The target was a bacterial DUF5615 domain-containing protein.

Target sequence: MTFRFLLDEDLPPKAAEIARGLGLDAVSVHEVSRAGRAISDPEQLRYAAEEGRILVTRNRDDFIRHTVEFYRKGELTAGVLIVTGGLPNDRPEKISRALLRWEEARRERPESFGTHSLDFLGSGVD

Starting minibinder sequence: MTLEEVKKELKKIEEKYKKDPKNSKKYFNQIIKALIKYYKDNGLDLKDAKKRIRILRIMYNTGGIDIADIIEYVIEFFLN

Predicted structure:
């Protein structure tokens, strides 16, 4: 495994559990006691970077902005994946399979996604 | 268009924007056109270009990110 994931609190913890069953290194912020109102979005991005985990989130606008801010300040990230509406929270297995497809497509080029990287996680191929 | 040519084109757009910032939408559209041309000229995956353009539109339209910052991000992270 070359990619590790941290699922933000707006994603179901079950998706991380299912992803682990598929062989991915994925955890949810709920599982690592990082969930809560006291933890800001930049602090989550920083924690993800410290753990070498791609932050997986639905909070599109904020984390795109935070990524650019971190880039300008010279602060590292581990990358951000933005979950689209085709992957609803009441279908956590769809989120987990999308993570697997995303990882499989990039497994041979781990350097292709890293600090300050941004991508969408979609429900289909492509 | 080569990698070096698209980088130079984007820097030129940045320079024009700095002298004419009230026309930011015009310059943003030029950034998008340059990225699409680069992908087409190099046979790159246009579905990847589409995802990257969606990110740039969010940066510009919703995120309020300045055109100069968008150009720097494209050069650093969206050009192979």
């Amino acid at each position: 495994m070359t990619f590790r994931f941290l699922l933000d609190e707006d994603l179901p913890p079950k998706a991380a559990e299912i992803a682990r069953g598929l062989g991915l290194d994925a955890v949810s912020v709920h599982e690592v006691s990082r969930a809560g109102r006291a933890i800001s979005d930049p602090e989550q991005l920083r924690y993800a970077a410290e753990e070498g985990r791609i932050l997986v989130t639905r909070n599109r606008d904020d984390f795109i902005r935070h990524t650019v801010e971190f880039y300008r300040k010279g602060e590292l990230t581990a990358g951000v994946l933005i979950v689209t509406g085709g992957l609803p929270n009441d279908r956590p297995e769809k989120i987990s399979r999308a993570l697997l497809r995303w990882e499989e497509a990039r497994r041979e080029r781990p350097e292709s996604f890293g600090t300050h990287s941004l991508d969408f996680l979609g429900s289909g191929v492509d | 268009m080569t990698l070096e040519e698209v980088k130079k084109e984007l820097k030129k757009i940045e320079e024009k924007y700095k002298k004419d910032p009230k026309n930011s939408k015009k310059y943003f559209n030029q950034i998008i056109k340059a990225l699409i041309k680069y992908y087409k000229d190099n046979g790159l995956d246009l579905k990847d270009a589409k995802k990257r353009i969606r990110i740039l539109r969010i940066m510009y339209n919703t995120g309020g990110i300045d055109i100069a910052d968008i150009i720097e991000y494209v050069i650093e992270f969206f050009l192979n």

All structures and binding outcomes here were computed, and none was measured in an assay.

## Mutant 1: positions 51, 54, 59 and 65

The binder's first edits were K to H at position 51, R to A at 54, M to S at 59 and I to V at 65. K51 had formed a salt bridge with target D119 and, like R54, touched target F120. M59 and I65 had met target V68.

Predicted affinity was far lower, so the start remained the working design. No reliable binding pose emerged, perhaps because the shorter side chains covered less hydrophobic surface.

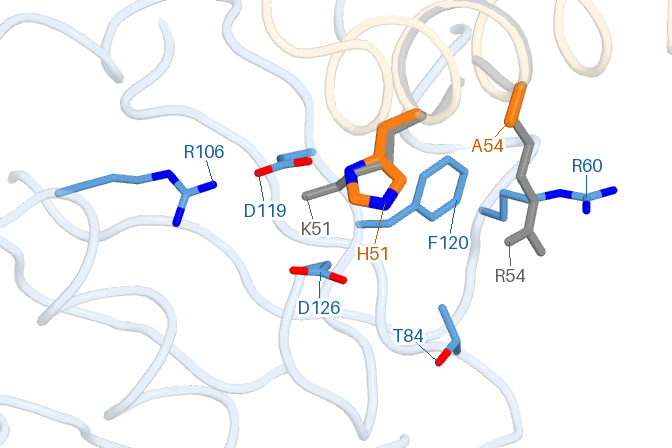
The edits at 51 and 54, overlaid on the earlier pose near target D119 and F120, with old side chains gray, new ones orange and target residues blue. The close-ups each come from a single predicted structure, whose polar contacts are dashed; the discussion ignores those that don't recur across predictions.

## Mutant 2: position 62

T to Q at position 62 lengthened a side chain resting against target D61. Predicted affinity was about the same, and the edit was dropped. Glutamine hydrogen-bonded to that aspartate's backbone and reached target R65, without evident benefit.

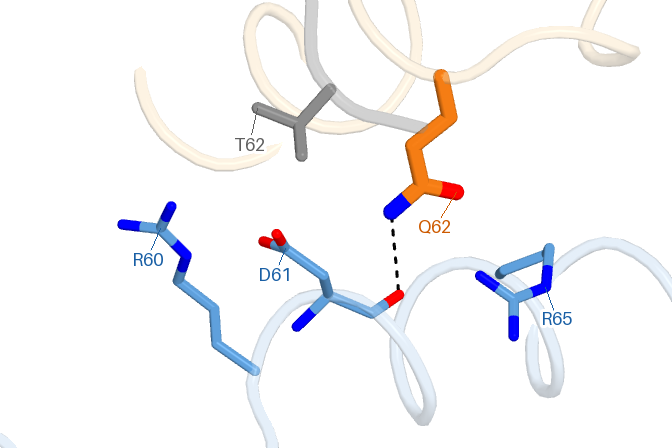
T to Q at position 62, near target D61 and R65.

## Mutant 3: position 55

I to V at position 55 trimmed a residue lying against target L118 and F120. This was a poorer predicted binder and was not kept. Its placement became uncertain, suggesting that this hydrophobic patch needed isoleucine's extra carbon.

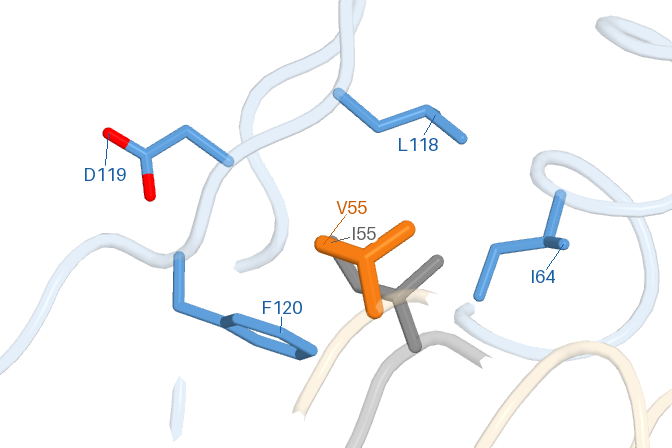
I to V at position 55, beside target L118 and F120.

## Mutant 4: positions 47, 69, 73 and 77

This mutant combined K to R at position 47, D to I at 69, Y to N at 73 and F to L at 77. K47 and D69 had formed salt bridges with target D126 and R72, respectively, while both aromatics had contacted target H116.

It was a much poorer predicted binder and was discarded. With no dependable pose, the loss could not be traced to one edit.

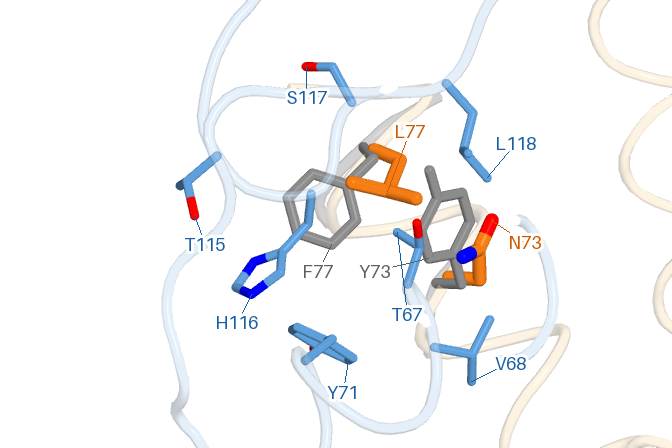
The edits at 73 and 77, overlaid on the earlier pose near target Y71 and H116.

## Mutant 5: position 63

G to W at position 63 added a large ring system where glycine had only grazed target R65. Predicted affinity fell sharply, and glycine stayed. The binder had no clear placement, possibly because tryptophan was too bulky and rigid for the space.

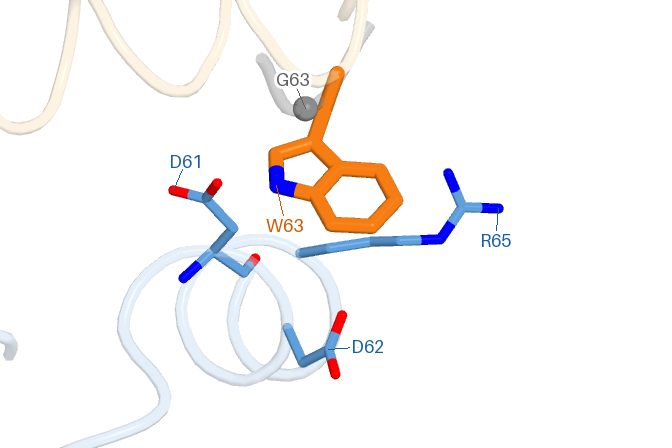
G to W at position 63, near target D61 and R65.

## Mutant 6: positions 54, 69, 73 and 76

The edits were R to E at position 54, D to E at 69, Y to I at 73 and E to F at 76. In that order, the old residues had touched target F120, R72, L118 and, faintly, Y71.

Predicted affinity was much lower, and nothing carried forward. The pose was unresolved, so any relief from repulsion between binder R54 and target R60 was apparently outweighed.

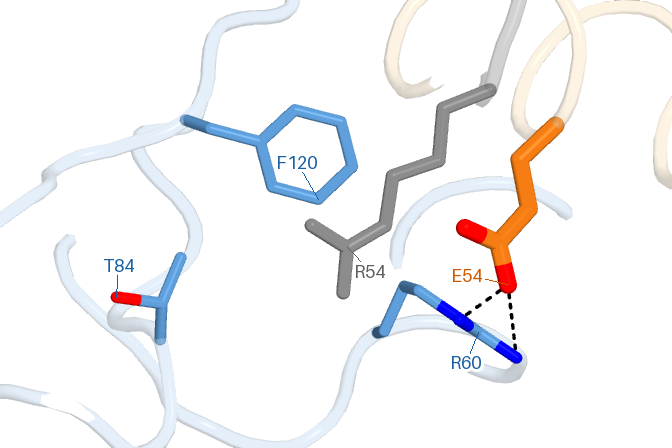
R to E at position 54, near target R60 and F120.

## Mutant 7: position 73

Y to Q at position 73 replaced a tyrosine that leaned on target L118 and hydrogen-bonded to the backbone of target H116. The result was a far poorer predicted binder, so tyrosine remained. No trustworthy pose formed, and polar glutamine probably made a poor partner for this largely hydrophobic spot.

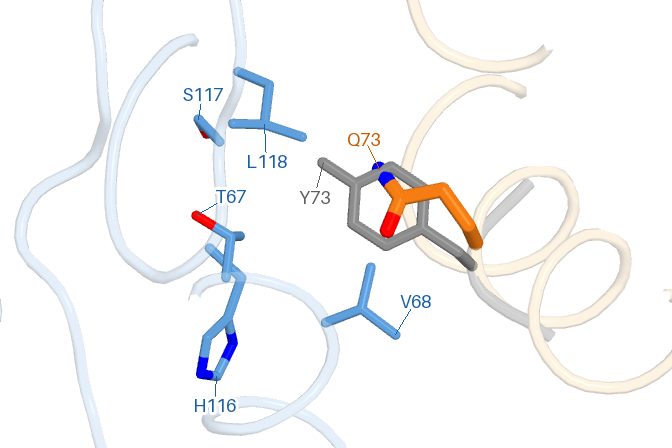
Y to Q at position 73, overlaid on the earlier pose near target H116 and L118.

## Mutant 8: position 58

I to R at position 58 changed a residue nestled against target R60, D61 and I64. Predicted affinity was lower, and the edit was left behind. The new contacts were uncertain, but arginine may have sacrificed hydrophobic fit while bringing positive charge near target R60.

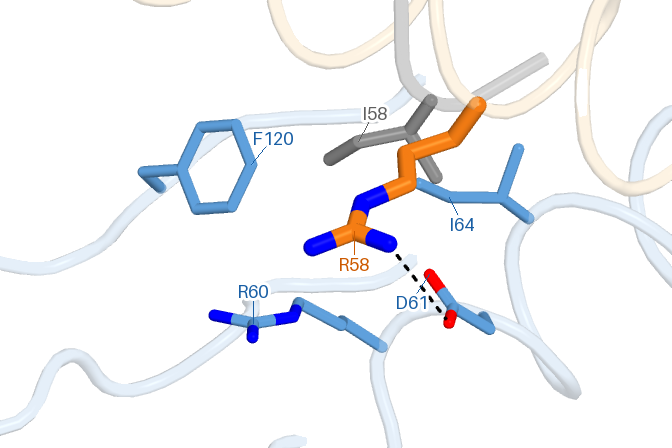
I to R at position 58, among target R60, D61 and I64.

## Mutant 9: positions 51, 59, 65 and 69

K to M at position 51 came with M to H at 59, I to V at 65 and D to T at 69. K51 and D69 had paired with target D119 and R72, and the other two had touched target V68.

This much poorer predicted binder was set aside. It lacked a convincing pose, plausibly because charge pairing and hydrophobic contact were disturbed together.

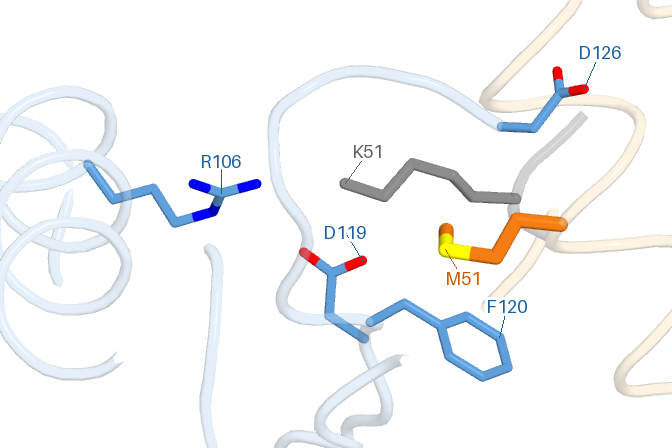
K to M at position 51, near target D119 and F120.

## Mutant 10: position 63

G to L at position 63 placed a branched hydrophobic side chain where glycine had skimmed target R65. Predicted affinity was far higher, and this became the working design.

Leucine settled against target D61, I64 and R65, and its backbone hydrogen-bonded to that arginine. Binder K47 and I58 lost their close packing with target D126 and D61, respectively. Leucine likely filled space that glycine left empty and tryptophan could not fit.

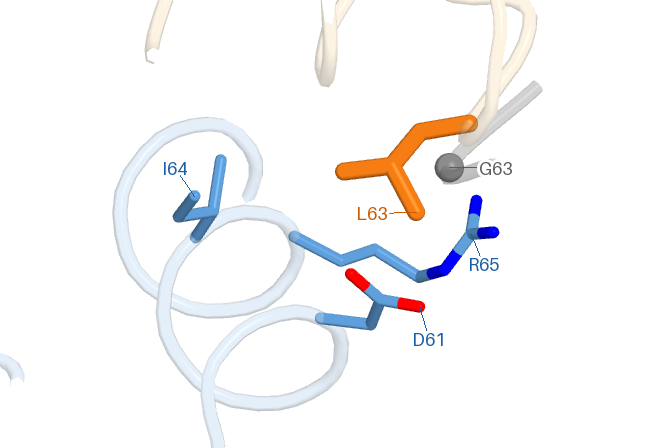
G to L at position 63, beside target D61, I64 and R65.

## Mutant 11: positions 54, 63, 73 and 77

Here the edits were R to M at position 54, L to H at 63, Y to A at 73 and F to R at 77. R54 had touched target F120, L63 the target helix around I64, and both aromatics target H116.

Predicted affinity dropped steeply, leaving the working design unchanged. The binder could not be placed reliably, perhaps because several hydrophobic side chains went at once.

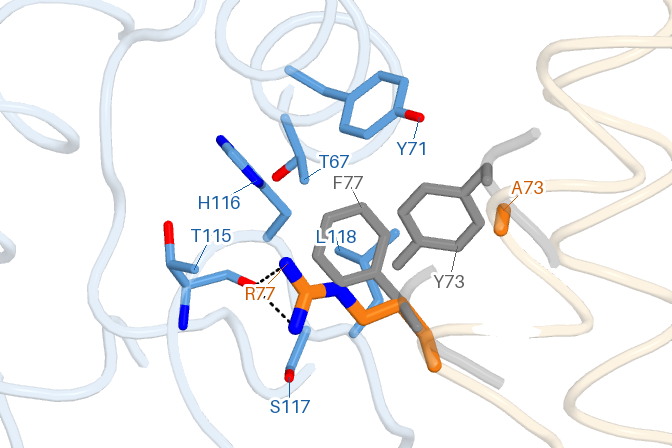
The edits at 73 and 77, near target Y71, H116 and L118.

## Mutant 12: position 72

E to D at position 72 shortened an acid that now only brushed target Y71. The mutant was an equivalent predicted binder and was not adopted. Aspartate made the same marginal contact with the same charge, which may explain the indifference.

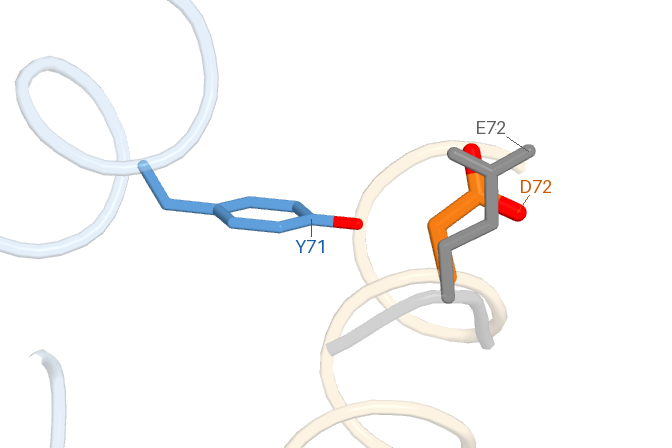
E to D at position 72, beside target Y71.

## Mutant 13: position 77

F to I at position 77 removed a ring that lay against target Y71, T115 and H116. This far better predicted binder became the working design.

Isoleucine kept the contacts with target Y71 and H116 but no longer reached T115. That alone did not explain the gain, though a smaller side chain may have seated more comfortably.

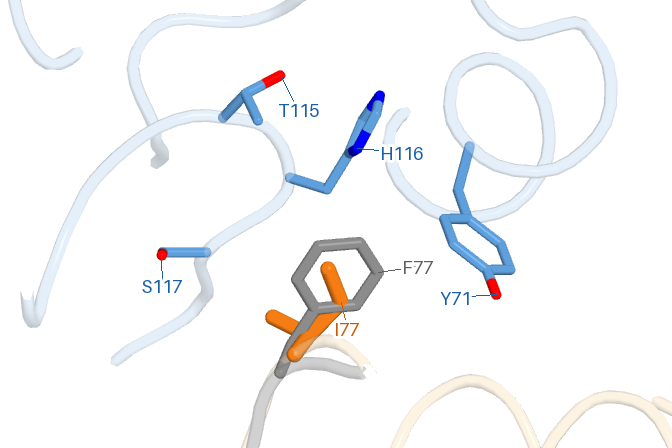
F to I at position 77, near target Y71, T115 and H116.

## Mutant 14: positions 51, 55, 72 and 76

This mutant carried K to L at position 51, I to Y at 55, E to I at 72 and E to Y at 76. K51 had bonded with target D119 and F120, and I55 had sat against target L118 and F120. Both glutamates had bordered target Y71.

Predicted affinity was far lower, and the edits were dropped. The pose was indeterminate; a lost salt bridge or crowding at position 55 could have contributed.

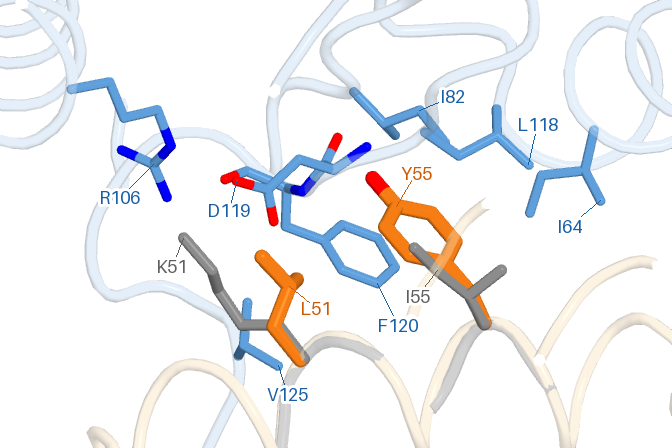
The edits at 51 and 55, overlaid on the earlier pose near target L118, D119 and F120.

## Mutant 15: positions 48, 51, 72 and 76

The edits were D to E at position 48, K to R at 51, and E to D at both 72 and 76. D48 had paired with target R106 while sitting near the like charge of target D119, the partner of binder K51. E76 had rested on target Y71, which E72 hardly reached.

The mutant was a better predicted binder and became the working design.

E48 made no consistent target contact, while R51 kept the salt bridge and lay along target D119 and F120. Both new aspartates hydrogen-bonded with target Y71, in D72's case through backbone, and binder Y73 now touched it too. A closer fit around that ring may have helped, but no single edit could be credited.

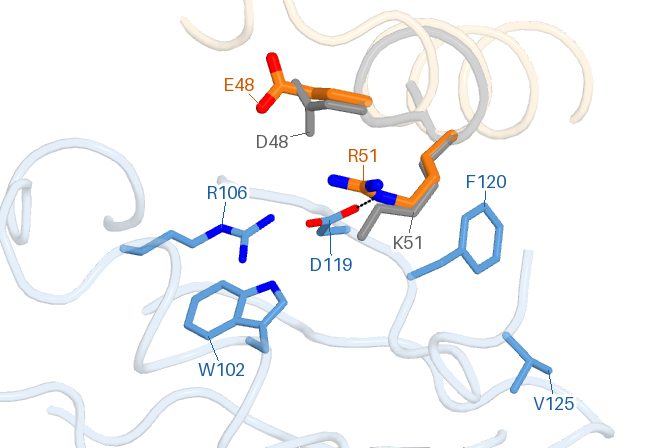
The edits at 48 and 51, near target R106, D119 and F120.

## Mutant 16: position 73

Y to M at position 73 replaced a ring contacting target Y71, H116 and L118. Predicted affinity hardly moved, and tyrosine was retained.

Methionine touched target V68 and Y71 without tyrosine's hydrogen bond. Elsewhere, binder E48 paired with target R106 and R109, while binder M59 left target V68. Given glutamine's earlier result, hydrophobic contact here probably mattered more than the hydrogen bond.

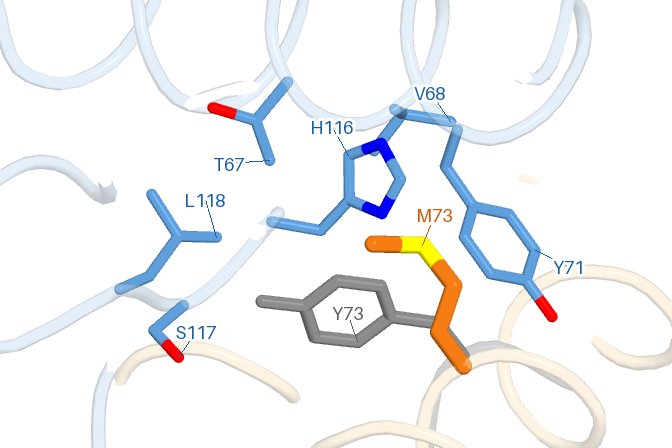
Y to M at position 73, near target V68, Y71 and H116.

## Mutant 17: position 69

D to E at position 69 extended the acid paired with target R72. It gave a comparable predicted binder and was not carried forward. Glutamate touched target V68 and preserved the salt bridge, suggesting room for either length.

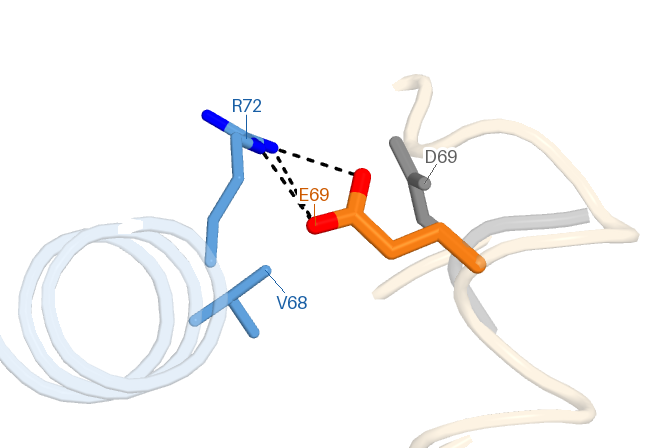
D to E at position 69, near target V68 and R72.

## Mutant 18: position 69

D to S at position 69 removed the charge facing target R72. Predicted affinity was essentially unchanged, and aspartate stayed. Serine hydrogen-bonded to the arginine, apparently an adequate substitute for the salt bridge.

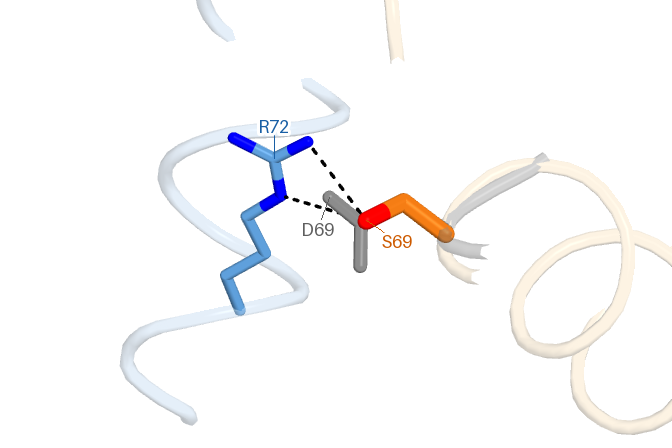
D to S at position 69, beside target R72.

## What the predictions favored

Mutant 15 was the best design overall, a far better predicted binder than the start, with a confidently modelled interface. It carried E48, R51, L63, D72, D76 and I77.

Final sequence: MTLEEVKKELKKIEEKYKKDPKNSKKYFNQIIKALIKYYKDNGLDLKEAKRRIRILRIMYNTLGIDIADIIDYVIDIFLN

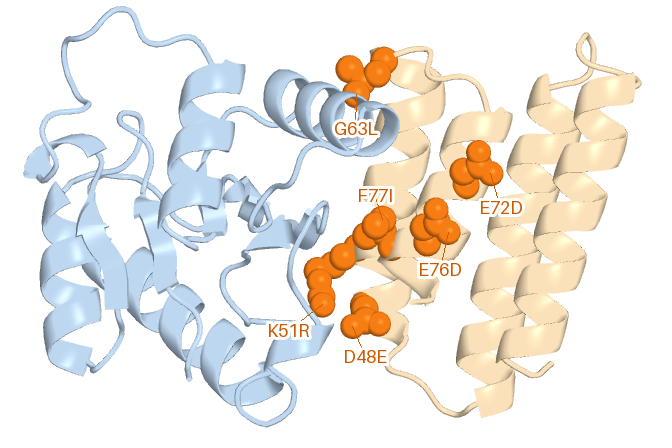
The final complex, with the target pale blue, the binder pale orange and side chains that differ from the start as orange spheres.

The predictions favored well-sized hydrophobic side chains. The clearest gains came from leucine at binder position 63, against the target helix around I64, and isoleucine at 77, beside target Y71 and H116. Isoleucine also suited 55, over target L118 and F120, and 58, against target I64. Position 73 accepted tyrosine or methionine.

Around this core, the favored design placed a positive residue at 51 for target D119 and aspartates at 72 and 76 for target Y71, though their benefit appeared only in a combined mutant. Position 69 accepted aspartate, glutamate or serine opposite target R72.

The predictions argued against tryptophan at 63, shrinking 55 to valine, arginine at 58 and glutamine at 73.